# Mutating a minibinder against a bacterial TIR domain

The target is a TIR domain-containing protein from Pseudomonadota: MEQQKPIIFVSHAAVDSEVVNLFKNDVENSFLGLCQLFVSSNLDSLQGGKEWMQVIKDKLSDAVIFIGLLSPVALNRPWIYTEFGAGWIRGIPTISVCHSGLRKDQLPVPLSHFQALDLLDEMHLEHLYGQISTAIGCQKPQKNYASDINKYREITETNRRERAVRHWFAQIQQWNPEFSNIFQGKEVEVLVPAEVDHAFRQFTQDPEVIRLINFEPKGMAMGTRVGLQASIWLAKQGVEFSELKRIVESGPAS

The starting binder is a 64-residue miniprotein: SEEKFVVSLEFLFQAFLLLKLEGDEDSKEAVKELMLELYDKYGPKVKNPEYRYILDKIIEEVRK

Backbone model:
Amino acid sequence: MEQQKPIIFVSHAAVDSEVVNLFKNDVENSFLGLCQLFVSSNLDSLQGGKEWMQVIKDKLSDAVIFIGLLSPVALNRPWIYTEFGAGWIRGIPTISVCHSGLRKDQLPVPLSHFQALDLLDEMHLEHLYGQISTAIGCQKPQKNYASDINKYREITETNRRERAVRHWFAQIQQWNPEFSNIFQGKEVEVLVPAEVDHAFRQFTQDPEVIRLINFEPKGMAMGTRVGLQASIWLAKQGVEFSELKRIVESGPAS
Amino acid sequence: SEEKFVVSLEFLFQAFLLLKLEGDEDSKEAVKELMLELYDKYGPKVKNPEYRYILDKIIEEVRK
């Protein structure tokens, strides 16, 4: 007869693994090893959807709480939504924790219907620890969250602009092969699938992105090559566009 | 409950749309099969008009 630690399931995009691993260590240490965080970074490598459904079922079977650590990039990962759905069906606490510039009021349906917390907000982090305490059945640890938040801020702000720019440039170019004409000073019309519109609009409104590249909305289209419905944008160089060229040409490892 | 079922389908629908966009047909079809299975089991019990509308739109799109 084995006693198993309560499992906390943490869903995240693979590119966010650094802050996720720090969060995992902080929570596990703060609760003195009374819980274990399982992080879901590798489900994208599974072949066939029935395999990932079985893995999700197995990993969530013993979880007492589900946490989505969400960045703007995470909103485009299909498996994030299946994991949220599975946690929700199982009836355990299901919580969104936003970071890397994602605001709670920018979460799309169905995420917008649930509690969302900001990783860098001290009261929100204290509340999250309280929910974890309740789920595992122990007292909430007394701690100063400011130190943890400073480390999360440093990680989530390091190269945040560059990571977002690389991600969206690659996505837009995949949907619009002519997009690279922007490097020649041309204004380029691009289509963005409606499925990612919430995340794309957040990207276009970031002041640091605006300095690199501007996207002017031009309407909607139906029956497009990128999806049944797509938004239309006119892309233009920003005042610091040479920095965008450096960012996308220097690209990180995949 | 009606809410739990409809919200779960909304999550699966978002995954379905993103997998379709990525061109991952095997995973898209697996999610579709799960959505239709849940719909057959719980869908007829949904009475709330707002949830009914959402459910109908989701299933119409999935079956295309």

The binder's first helix lies along a largely nonpolar stretch of the target, running from P78 and W79 past Y81 and G85 to W88 and I89, with P110, L111 and F114 alongside. Its second helix meets the target around G49, K50 and M53.

All structures and effects here are computed, and none has been confirmed by experiment. Each design mutates the parent, meaning the best binder so far, and is compared with it.

## E61->Y

The E61->Y change seems to do nothing for predicted binding. E61, on the binder's third helix, has no stable contact with the target. Tyrosine reaches the target's L228, and binder L21 picks up W175 and V226, but these additions bring no clear benefit. The parent stays.

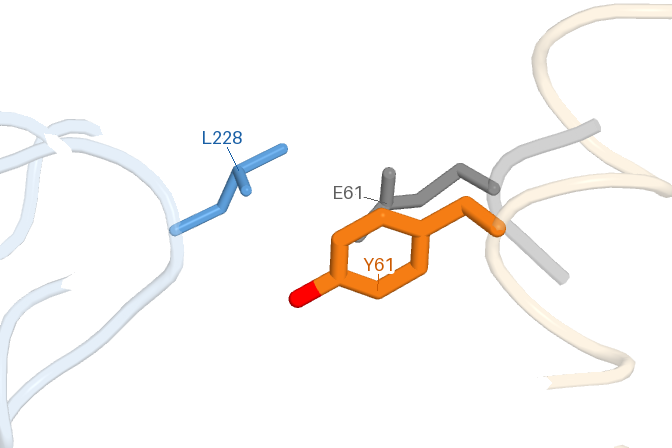
E61->Y beside target L228, with the old side chain in gray, the new one in orange and target residues in blue. Throughout, dashed lines are the polar contacts of just the one model drawn; the discussion ignores those that don't recur across predictions.

## L19->F

Against the parent, L19->F is predicted to make a far better binder. Both side chains sit on the first helix against the target's P78 and W79, but a flat aromatic ring probably fits those rings more closely. Binder S8 also gains a hydrogen bond to the target's G85 backbone. This design becomes the parent.

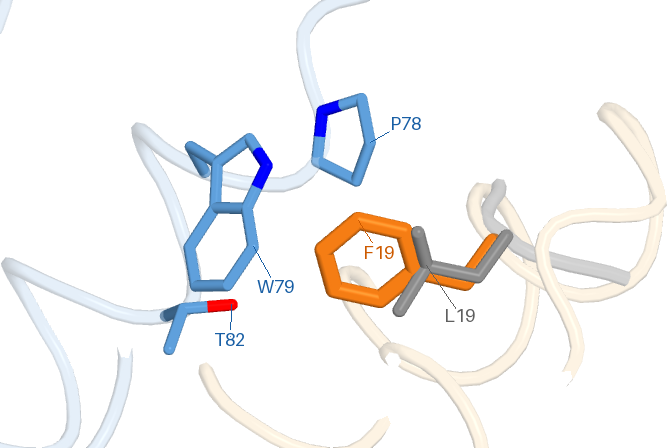
L19->F with target P78, W79 and T82.

## L12->I + F19->M

L12->I + F19->M hurts modelled binding badly. On the first helix, I12 keeps the target's G85 but loses T82, while M19 still touches P78 and W79. Branching near the backbone at 12 and losing the ring at 19 could each spoil the fit, and this design cannot separate them.

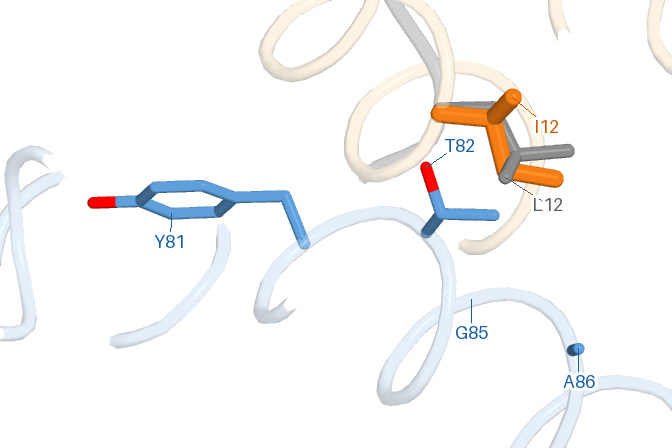
L12->I with target Y81, T82, G85 and A86.

## K4->R

Once K4->R is made, the predicted interaction is strengthened. K4, near the start of the first helix, touches the target's W88 and I89 and hydrogen-bonds to W88 through its own backbone. Arginine bonds to the backbone of W88 and reaches G91, plausibly helped by its broad, donor-rich tip. Binder S8 shifts its hydrogen bond from the target's G85 to I89. R4 is carried forward.

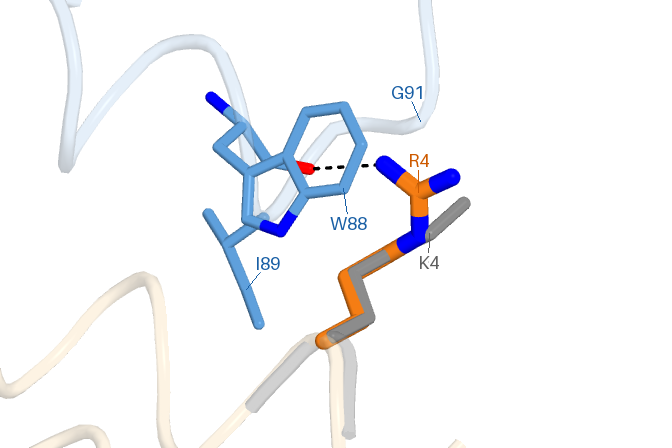
K4->R with target W88, I89 and G91.

## F19->L

The F19->L variant is expected to leave the binder far less able to bind. Leucine now holds the target's P78 but not W79, and binder E33 loses its salt bridge to target K50. This reversal supports the idea that the aromatic ring matters, and F19 stays.

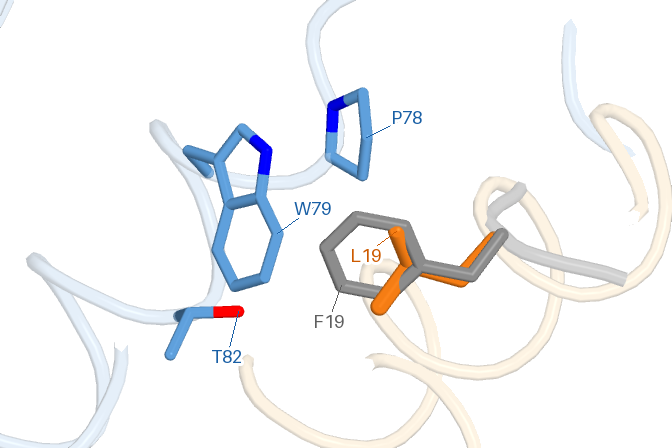
F19->L with target P78, W79 and T82.

## V7->Y

The V7->Y change seems to hurt predicted binding severely. V7, on the first helix, rests against the target's W88 and F114. Tyrosine keeps both and adds H113, but binder S8 loses its hydrogen bond to target I89. The larger ring may nudge the helix out of place.

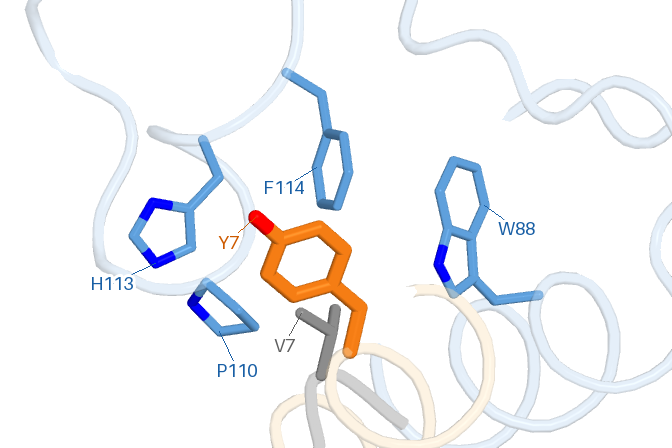
V7->Y with target W88, P110, H113 and F114.

## A15->Y

Compared with the parent, A15->Y is predicted to give a much poorer binder. The first-helix alanine sits against the target's Y81 and T82. The variant cannot be placed reliably on the target, so its contacts are unknown, but there is probably too little room for a ring.

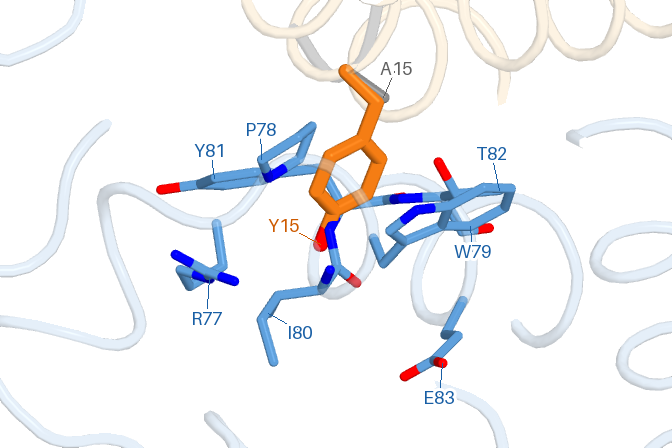
A15->Y laid onto the parent's pose, with target residues R77 through E83.

## S27->I

S27->I sharply weakens computed binding. Serine and isoleucine both touch the target's W79 from the second helix, and binder A30 loses touch with target K50. A bulkier, branched side chain may hold this helix away, though the contacts explain little of so large a drop.

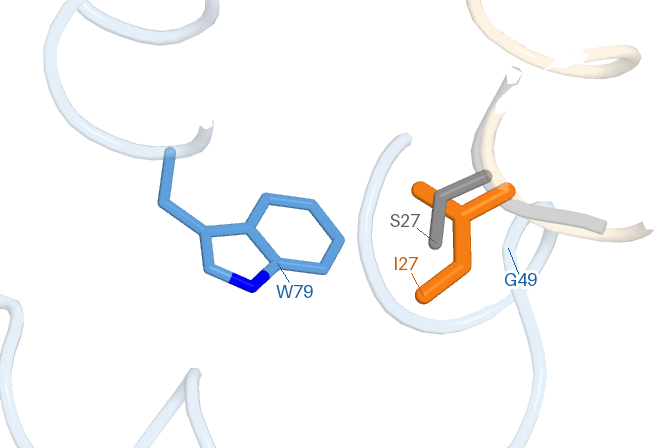
S27->I with target G49 and W79.

## E61->R

With E61->R in place, the modelled interaction is about the same as the parent's. Glutamate only grazes the target's L228, and arginine finds no lasting partner. Together with the tyrosine result, this suggests that the third-helix position contributes little. The parent is unchanged.

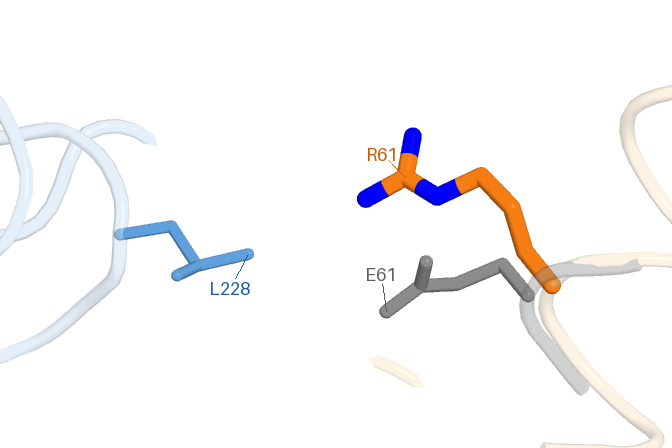
E61->R with target L228.

## R4->I + F5->Y

The R4->I + F5->Y variant is expected to be less able to bind. I4 touches the target's W88 and I89 and bonds to W88 through its own backbone, but gives up G91. Y5 meets I89 just as F5 does. Losing arginine's reach is a plausible cause, although the new hydroxyl could also contribute.

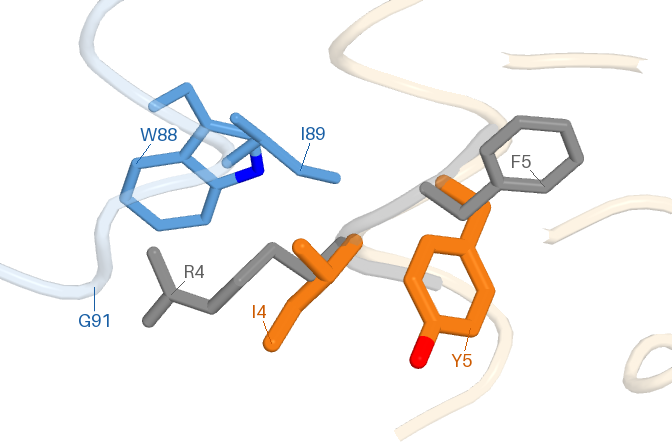
R4->I + F5->Y with target W88, I89 and G91.

## F5->K + F19->E

The F5->K + F19->E pair seems to do heavy damage to predicted binding. K5 still touches the target's I89, while E19 keeps P78 and loses W79. Binder S27 also leaves W79 for target W52, and a new salt bridge from binder E22 to target R77 does not compensate. Both mutations put charge against nonpolar surface, so either may be responsible.

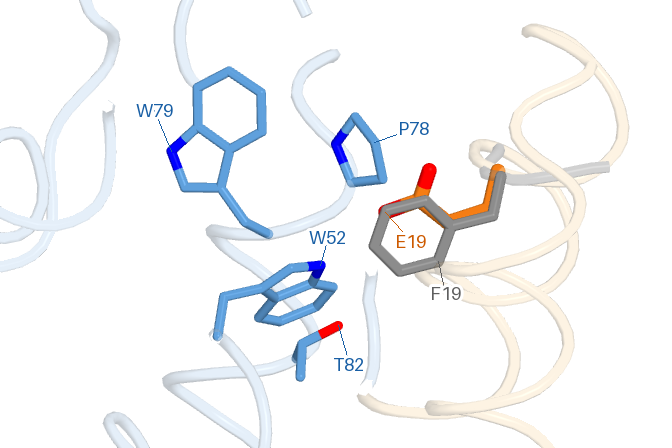
F19->E with target W52, P78, W79 and T82.

## A15->M

Relative to the parent, A15->M is predicted to make a far poorer binder. As with tyrosine, the model finds no dependable arrangement for the complex. Even a flexible side chain appears too large for the space alanine occupies beside the target's Y81 and T82.

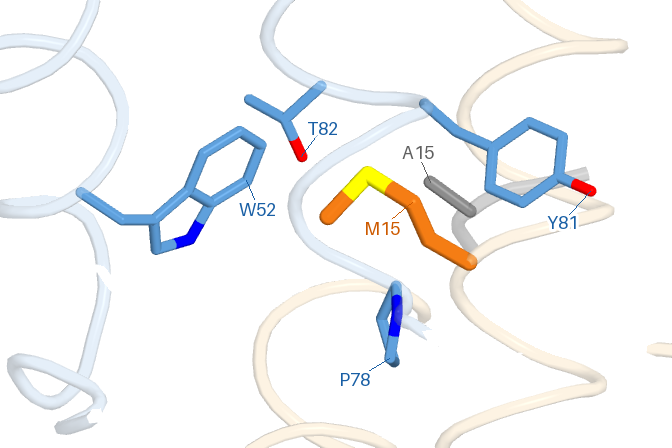
A15->M with target W52, P78, Y81 and T82.

## F11->Y + F19->P

F11->Y + F19->P greatly harms modelled binding, and the binder's placement becomes uncertain. In the parent, F11 fills a pocket formed by the target's Y81, F84, G85, P110, L111 and F114. A hydroxyl may be unwelcome there, while proline at 19 removes the aromatic ring and may kink the first helix. Either could account for the loss.

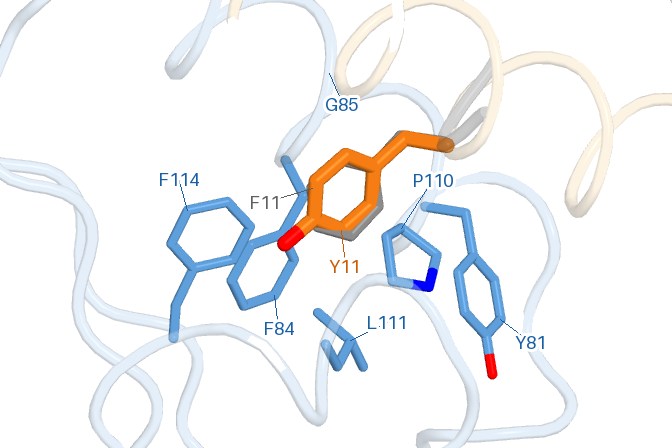
F11->Y with target Y81, F84, G85, P110, L111 and F114.

## V31->R + E33->K

Once V31->R + E33->K is made, the predicted interaction is badly undermined. On the second helix, V31 only brushes the target's M53 and T82. Arginine hydrogen-bonds to T82, but binder L12 loses both T82 and G85, perhaps through crowding. K33 gives up the salt bridge to target K50 and brings like charges together. Their separate effects are unknown.

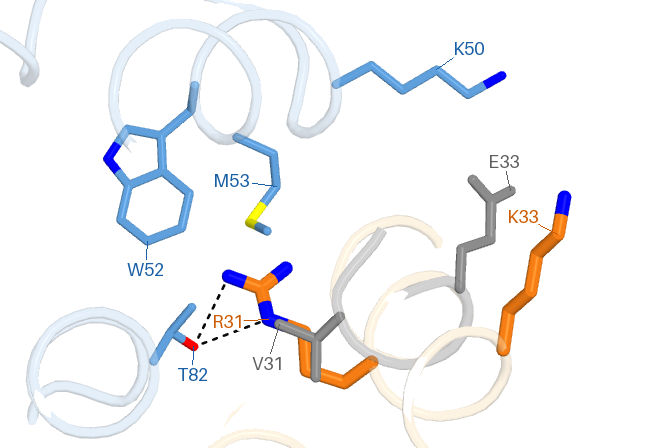
V31->R + E33->K with target K50, W52, M53 and T82.

## D26->S

The D26->S variant is expected to bind about as well as the parent. The second-helix aspartate makes only glancing contact with the target's G49, whereas serine hydrogen-bonds to its backbone. Such a bond may merely replace one to water. D26 is retained.

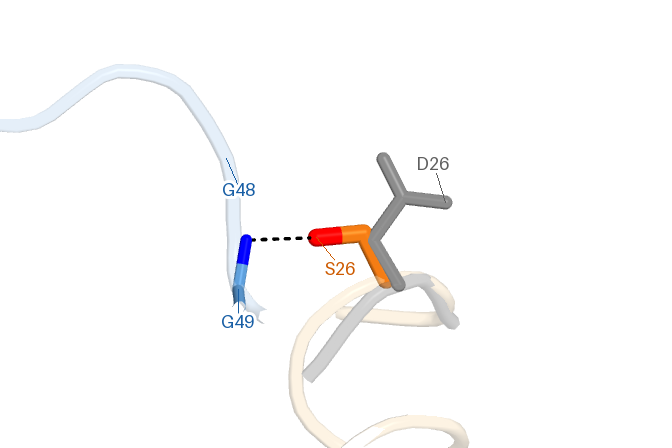
D26->S with target G48 and G49.

## R4->V + L18->W

The R4->V + L18->W pair seems to hurt computed binding greatly. V4 trades the target's G91 for I89. Further along the first helix, W18 keeps N76 and P78 but loses Y81 and E195, and binder L17, L21 and E22 lose contacts too. Tryptophan may lift this end of the helix, though the loss of arginine confounds the result.

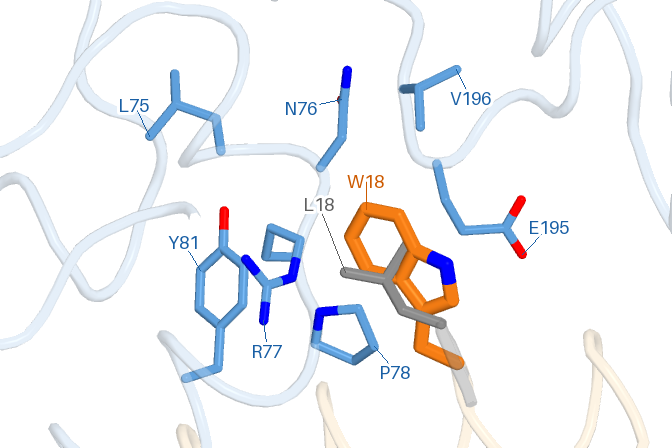
L18->W with target L75, N76, R77, P78, Y81, E195 and V196.

## L12->V + E37->F

Against the parent, L12->V + E37->F is predicted to give a much poorer binder. The shorter valine loses the target's T82 and G85 and just skims Y81. On the second helix, F37 gives up a salt bridge to target K57 and finds nothing steady in return. Both losses may matter.

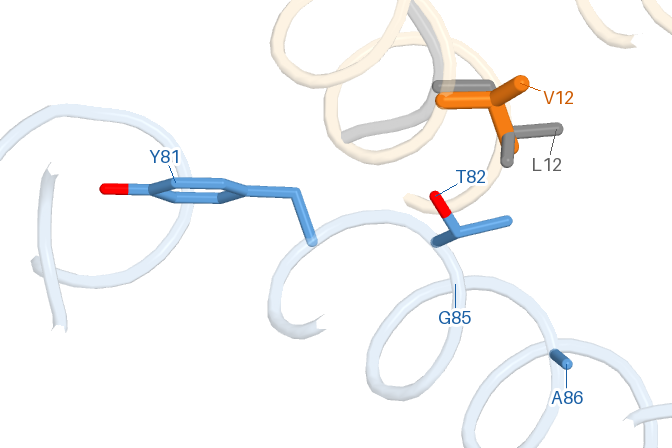
L12->V with target Y81, T82, G85 and A86.

## Q14->K + A15->G

Q14->K + A15->G helps modelled binding. K14 keeps glutamine's contact with the target's Y81 and adds a hydrogen bond to the E195 backbone. G15 only lightly meets P78, Y81 and T82, and may let the first helix settle closer. Neither mutation is tested alone, so they share the credit, and the gain comes despite the loss of binder E33's salt bridge to target K50. Both are kept.

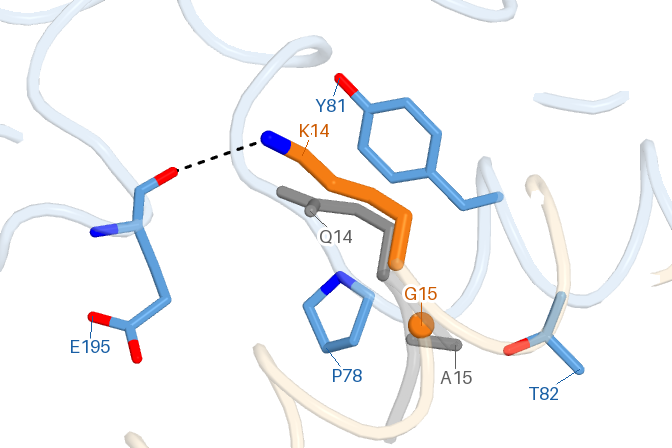
Q14->K + A15->G with target P78, Y81, T82 and E195.

## The final design

The best design carries K4->R + Q14->K + A15->G + L19->F: SEERFVVSLEFLFKGFLLFKLEGDEDSKEAVKELMLELYDKYGPKVKNPEYRYILDKIIEEVRK

It is predicted to bind far better than the starting design, with a confidently modelled interface.

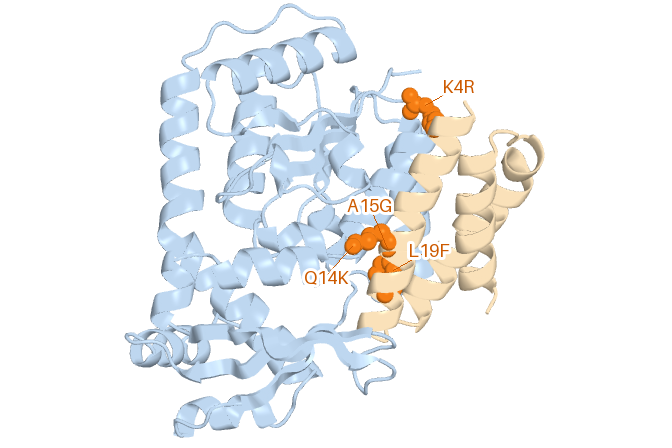
The final complex, with the target in pale blue, the binder in pale orange and the side chains that differ from the start as orange spheres.

## What this target wants

The predictions favor a closely fitted first helix. The clearest preference is for phenylalanine at binder position 19, against the target's P78 and W79. Arginine at 4 is favored beside the target's W88 and G91. Lysine at 14, reaching the E195 backbone, does well together with glycine at 15.

Binder F11 fills the nonpolar pocket, with L12 and L18 covering nearby surface. On the second helix, V31 lies against the target's M53 and T82, and E37 pairs with K57. These look worth keeping, although each is changed only alongside another mutation.

The predictions argue against added bulk where the fit is tight: tyrosine at binder position 7, tyrosine or methionine at 15, and isoleucine at 27. Changes at 26 and 61 make little difference, even when they add a contact. Across these designs, a side chain that suits the available space is favored over one that simply touches more of the target.